Biochemist: How does a binder grip helices that mix acidic, basic and aromatic side chains? It has to cover greasy patches without stranding the charges beside them. That is the problem posed by this hemerythrin family protein from Treponema.

The target is: MSEIKGFEWEDSLSVGYNTIDLHHKKLLTIMGQFKDLFDLPQEEYKLKIGKILKNLSDYTYYHFEEEEKVMKEYGYPYLKEHAEIHKSFIKKIREAIVPLASGNIETGLQFYDFLGRWLVEHIAGADHDWAEYIHKEHPEAQF

The starting nanobody, numbered sequentially rather than by an antibody scheme, is: QVQLQESGGGLVQAGGSLRLSCAASGNLLRLRGMGWYRQAPGKEREFVAAIFSSGFTLYADSVKGRFTISRDNAKNTVYLQMNSLKPEDTAVYYCASLGFRYWGQGTQVTVSS

Co-folded model of the target and the binder:
């Protein structure tokens, strides 16, 4: 079995705003908890996967709402397009909960890998784009 | 400097298929997620599909099951395969990077009844 990739905070992921950076760190912490499940026997994995996926879904939804509030407050031109991506992603997570809770570790590992790669790419890319806009257009902004 | 160029639009009968292409300059596709948006006359631009550098995909509910987004990193190109087309799919289709810094010029898709 190949080694399972971790998705950990790096300073390069910072968007330059403390509140949002804390949300991103928490999401990566939850990903670490998800990763830890893959060391468990299948029966114990099945008992724990549902809670982790629900925590991830709930915190992701909260984080996206807070991020969109910031984009709206500071007039980010592509708030609508960004929020559409958030909505679609949340739906994907929520639709995966029941199948993954009844599936095996290998299926869970595949979703973990896609989710982690998505999360890091989204933070490093799209989230930096709205943050760069705010840094430029509202250099006094703090949150 | 990154440029995005759509192609593959046109006129098609309802129930038909089209494949749109979005060619990107540079290494944009290896580093960024890409998406398709569409805008019909008098309507707001709306999300269609996204594909991330990892291969992860997202779809709007209105196209799920009919459209497939894919990428070919060797050709630096993203595709949108559109099947079972309906008149309501008529729009200008735009590709964009998923921070929306880069947009293509758009390609017209017209679905006749």
């Amino acid at each position: 079995m190949s080694e399972i990739k971790g998705f950990e905070w790096e300073d390069s992921l910072s968007v330059g705003y403390n509140t949002i950076d804390l949300h991103h760190k928490k999401l990566l912490t939850i990903m670490g908890q998800f990763k830890d499940l893959f060391d468990l026997p299948q029966e114990e994995y099945k008992l724990k996967i549902g809670k982790i996926l629900k925590n991830l879904s709930d915190y992701t939804y909260y984080h996206f709402e807070e991020e969109e509030k910031v984009m709206k407050e500071y007039g980010y031109p592509y708030l609508k397009e960004h929020a559409e991506i958030h909505k679609s992603f949340i739906k994907k997570i929520r639709e995966a909960i029941v199948p993954l809770a009844s599936g095996n570790i290998e299926t869970g590992l595949q979703f973990y890998d896609f989710l982690g790669r998505w999360l890091v790419e989204h933070i490093a890319g799209a989230d930096h784009d709205w943050a760069e806009y705010i840094h430029k257009e509202h250099p006094e902004a703090q949150f | 400097q990154v440029q995005l160029q759509e192609s593959g639009g046109g006129l098609v009968q309802a129930g038909g298929s089209l494949r749109l292409s979005c060619a990107a300059s540079g290494n944009l596709l290896r580093l960024r997620g890409m998406g398709w948006y569409r805008q019909a006359p008098g309507k707001e631009r709306e999300f269609v599909a996204a594909i991330f550098s990892s291969g992860f995909t997202l779809y709007a509910d209105s196209v799920k099951g009919r459209f497939t987004i894919s990428r070919d990193n060797a050709k630096n190109t993203v595709y949108l395969q559109m099947n079972s087309l309906k008149p309501e799919d008529t729009a200008v289709y735009y590709c964009a990077s998923l921070g929306f810094r880069y947009w293509g010029q758009g390609t017209q898709v017209t679905v006749s009844s």

Structural biologist: Every structure and outcome here is a computed prediction, untested by experiment. Each step is compared with the baseline, the best design so far, and swaps are always in the binder.

Biochemist: The first step pairs S53A in CDR2 with G99P in CDR3. S53 hydrogen-bonds to target E121 through side chain and backbone, and G99's backbone bonds to target Y76. Is that bad news for binding?

Structural biologist: Yes, predicted binding suffers badly, and no reliable complex emerges. Alanine lacks the hydroxyl and proline restricts the backbone, so either could be responsible.

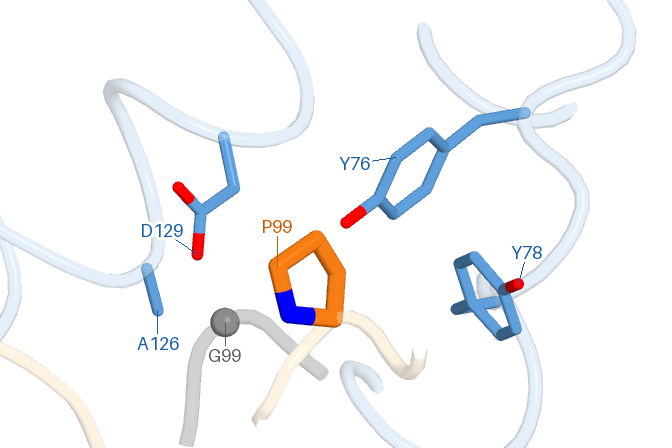
G99P near target Y76, Y78, A126 and D129, with the old side chain gray, the new one orange and target residues blue. These views use one predicted model apiece and draw its polar contacts as dashes; the text goes by what most predictions agree on, which may be fewer bonds.

Biochemist: T57 in CDR2 only grazes target K92. Is T57L harmful or helpful?

Structural biologist: Very harmful, the prediction says. The binder's placement becomes uncertain, which so faint a contact doesn't explain.

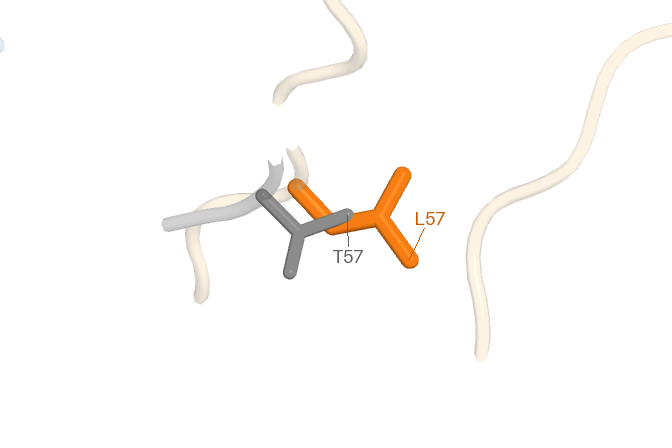
T57L, with no target residue close enough to draw.

Biochemist: Now G33Q with A50M. In CDR1, G33's backbone bonds to target E121; in CDR2, A50 brushes target I85. Does the binder attach better?

Structural biologist: No, it is predicted to attach far less well, with no dependable arrangement. Both swaps enlarge tiny residues, so crowding is plausible at either site.

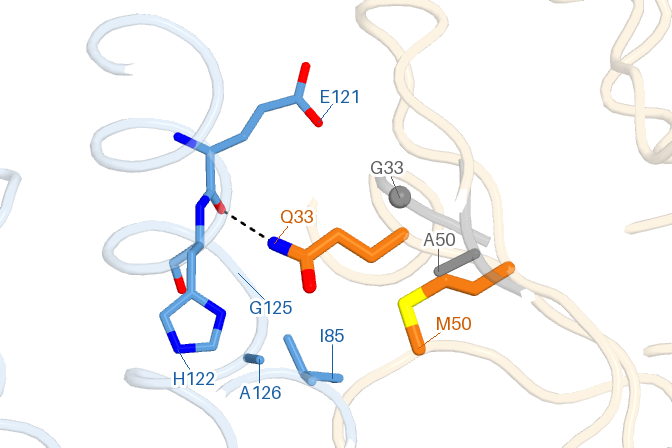
G33Q and A50M beside target I85, E121, H122, G125 and A126.

Biochemist: Take T57I with F100W. T57 skims target K92, while F100 in CDR3 rests against target Y78, E81 and H82. Is binding unchanged?

Structural biologist: No, computed binding drops steeply, and the docking is unresolved. Tryptophan may be too large, but position 57 changes too, so I can't separate them.

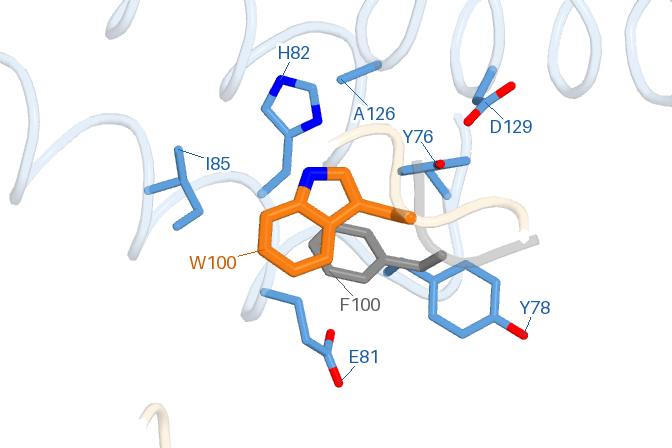
F100W among target Y76, Y78, E81, H82 and I85.

Biochemist: T57D and G99F alter the residues by target K92 and Y76, respectively. Is this a gain-of-binding variant?

Structural biologist: No, it shows a large predicted loss and no trustworthy pose. Aspartate might in principle pair with the lysine, but any such benefit is invisible alongside the new ring at 99.

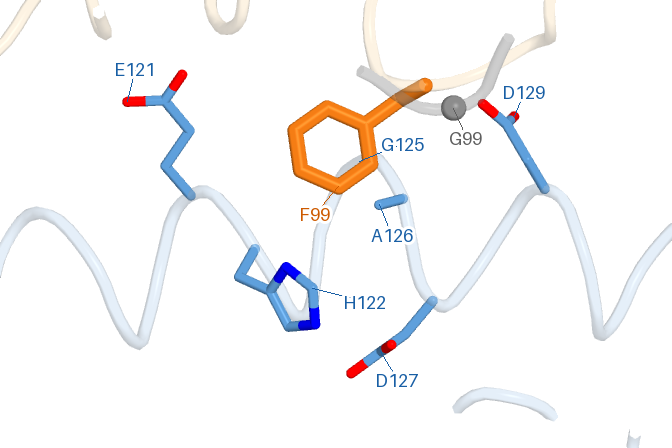
G99F, laid onto the earlier design's pose, near target E121, H122, G125, A126 and D129.

Biochemist: Suppose the baseline acquires G33D and F56D. G33 has its bond to target E121, and F56 in CDR2 lies against target F89, K92, F114 and W118. Which way does binding move?

Structural biologist: Far downward, most likely, and the model settles on no complex. Aspartate at 33 could repel E121, while the other swap removes aromatic packing; this pair can't tell us which matters.

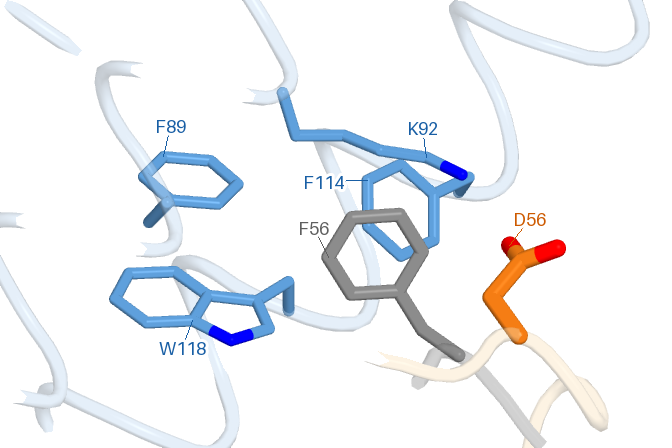
F56D with target F89, K92, F114 and W118.

Biochemist: R101 in CDR3 forms salt bridges with target D129 and E132. Is R101D bad news?

Structural biologist: Yes, predicted binding suffers heavily, with no convincing placement. Reversing the charge presumably turns attraction to those carboxylates into repulsion.

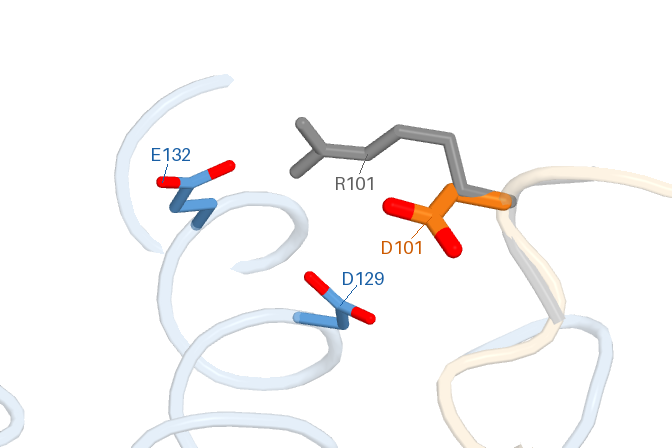
R101D, laid onto the earlier design's pose, with target D129 and E132.

Biochemist: L98, also in CDR3, lightly touches target I85 and A126. Does L98N help or harm?

Structural biologist: It harms predicted binding, though less severely than the earlier swaps. The pose is again uncertain. A polar amide may suit those nonpolar neighbours less than leucine does.

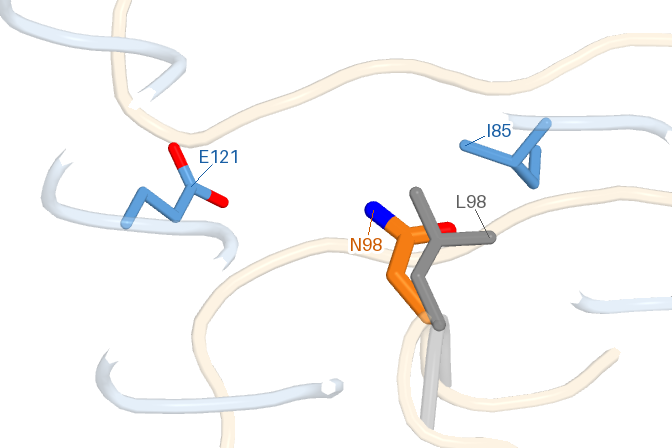
L98N near target I85 and E121.

Biochemist: With G99F alone, replacing the glycine bonded to target Y76, does the binder attach better?

Structural biologist: No, far less well in the prediction, and without a credible complex. This swap is damaging enough without T57D. Perhaps the loop needs glycine's small size or backbone freedom.

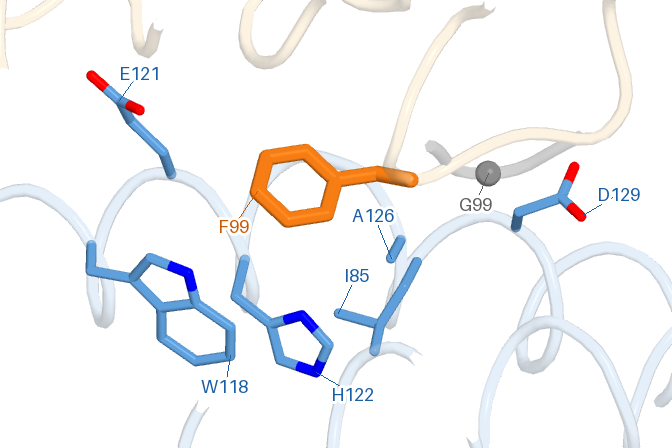
G99F near target I85, W118, E121, H122, A126 and D129.

Biochemist: Next come F52M and Y59H, around CDR2. F52 leans on target W118 and E121, and Y59 just reaches target S88. Do they leave binding unchanged?

Structural biologist: No, predicted binding goes up sharply, and this becomes the baseline. M52 and H59 keep their predecessors' partners, but their neighbours shift. Binder F56 leaves target F89 and K92 for R117, binder S54 loses R117, and T57's backbone gains a hydrogen bond to K92. Flexible methionine may let the loop settle differently, though neither swap can take the credit alone.

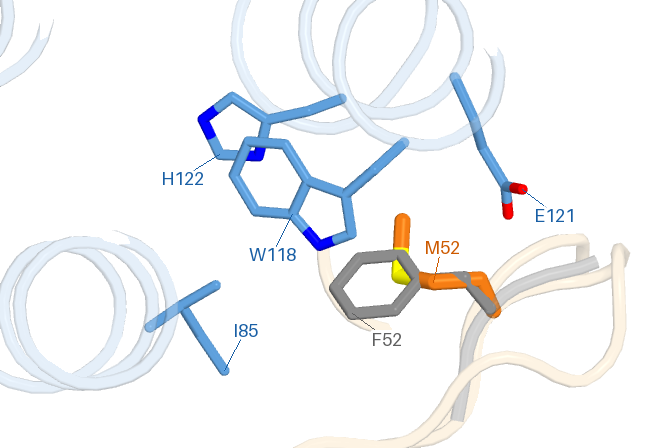
F52M beside target I85, W118, E121 and H122.

Biochemist: On that baseline, F56 contacts target F114 and R117. Should F56D count as a gain-of-binding variant?

Structural biologist: Yes, it gives a clear predicted gain and is carried forward. D56 still touches F114 and adds a salt bridge to R117, the likely benefit. Its earlier failure came with G33D and before the shift toward R117, and either difference could matter.

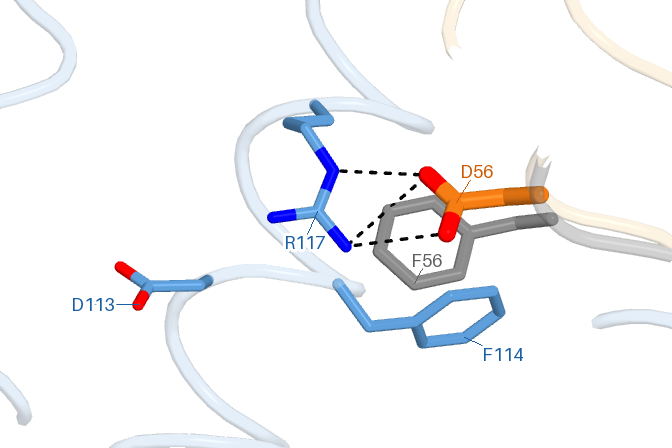
F56D with target D113, F114 and R117.

Biochemist: Imagine adding G99Y and R101W, at the residues that bond to target Y76 and bridge to target D129 and E132. Where does binding go?

Structural biologist: A long way down, most likely, and no firm pose remains. Bulk at 99 and lost charge at 101 are both suspects.

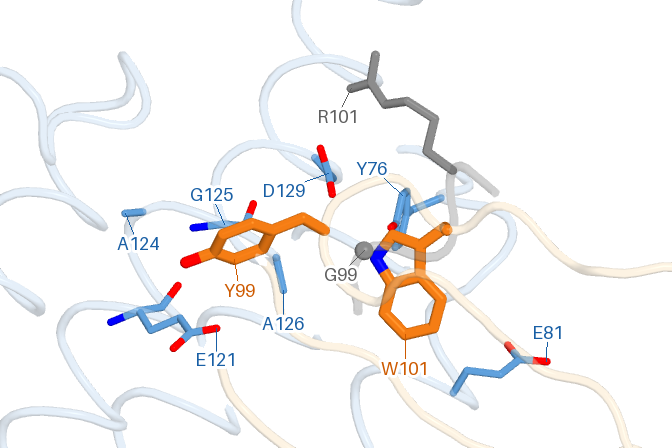
G99Y and R101W, laid onto the earlier design's pose, near target Y76, E121, G125, A126 and D129.

Biochemist: Is R101W by itself bad news, given arginine's pairing with target D129 and E132?

Structural biologist: Yes, modelled binding suffers greatly. W101 lies against target D129 and Y133, but the salt bridges vanish, and binder W103 loses target Y78. Together with R101D, this suggests the position needs positive charge.

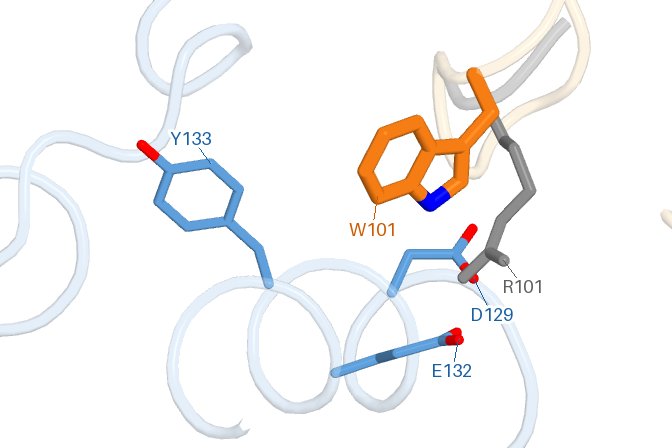
R101W with target D129, E132 and Y133.

Biochemist: What about L28I with G99Y? L28 in CDR1 has no persistent partner, and G99 bonds to target Y76. Harmful or helpful?

Structural biologist: Strongly harmful, by prediction. I28 still makes no lasting contact, and Y99 trades the Y76 bond for contact with target G125 and D129. Binder R32 loses its salt bridge to D129, and binder R45 its backbone bond to target K80. The ring may be displacing R32.

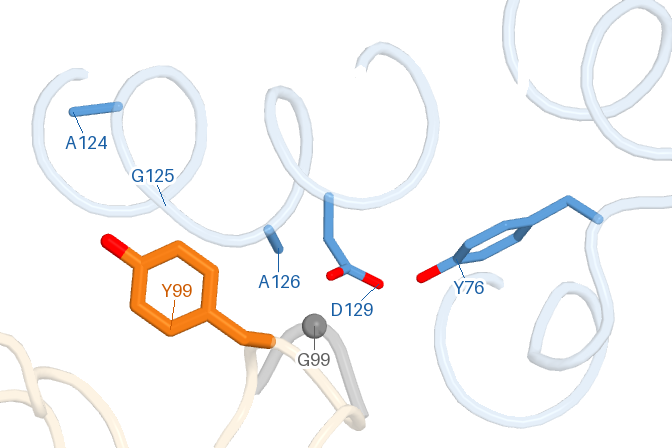
G99Y near target Y76, A124, G125, A126 and D129.

Biochemist: And if G99Y is the only change, at that same Y76 contact, does the binder attach better?

Structural biologist: No, predicted attachment is much poorer, with no well-defined complex. Tyrosine thus does damage unaided, like phenylalanine, which fits a need for glycine here.

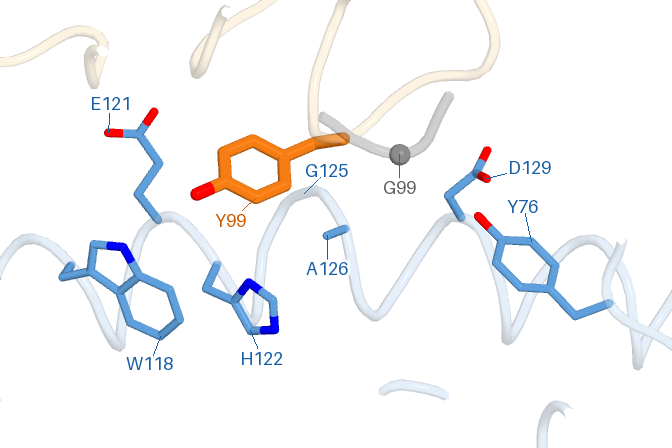
G99Y among target Y76, W118, E121, H122, G125, A126 and D129.

Biochemist: G33S with G99Y replaces the glycines bonded to target E121 and Y76. Does binding stay the same?

Structural biologist: No, computed binding falls a long way. S33 merely brushes E121, Y99 again meets target G125 and D129, and binder R32 again loses its salt bridge. G99Y could account for the fall, so serine's share is unclear.

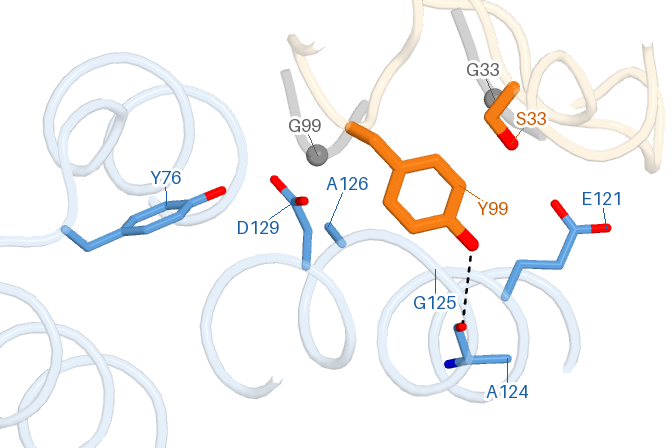
G99Y and G33S near target Y76, E121, G125, A126 and D129.

Biochemist: Which design comes out best overall?

Structural biologist: The one carrying F52M, Y59H and F56D. It is predicted to bind far better than the start, with moderate confidence in its interface.

Its sequence is: QVQLQESGGGLVQAGGSLRLSCAASGNLLRLRGMGWYRQAPGKEREFVAAIMSSGDTLHADSVKGRFTISRDNAKNTVYLQMNSLKPEDTAVYYCASLGFRYWGQGTQVTVSS

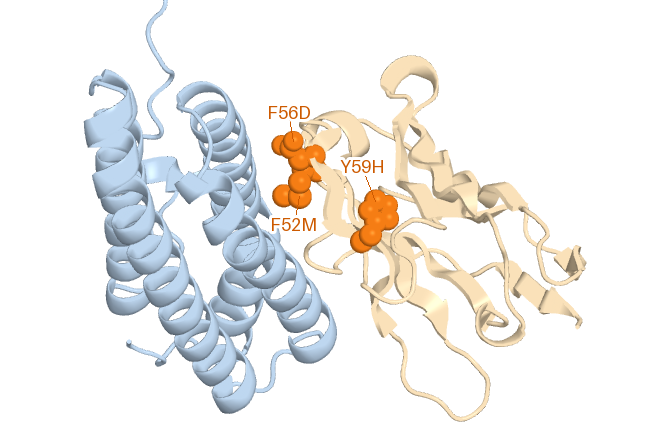
The final complex, with the target pale blue, the binder pale orange and side chains that differ from the start as orange spheres.

Biochemist: So what does this target want from a binder?

Structural biologist: The predictions favor matched charges around a packed centre. Binder R101 should stay positive, facing target D129 and E132, with R32 also reaching D129. Aspartate suits binder position 56, facing target R117, when M52 and H59 are present. M52 covers target W118, and binder F100 meets target Y78, E81 and H82.

The framework contributes too, although no step tests it: binder Y37, R45, F47 and W103 gather around target Y78, K80, E81, E84 and I85, while binder D61 and K64 pair with target K91 and E95.

The predictions also favor keeping binder G99, T57 and L98, and disfavor rings at 99, leucine at 57, asparagine at 98, and acid or tryptophan at 101. Binder G33 and S53, which hydrogen-bond to target E121, look worth keeping too, though they are only ever changed alongside other swaps.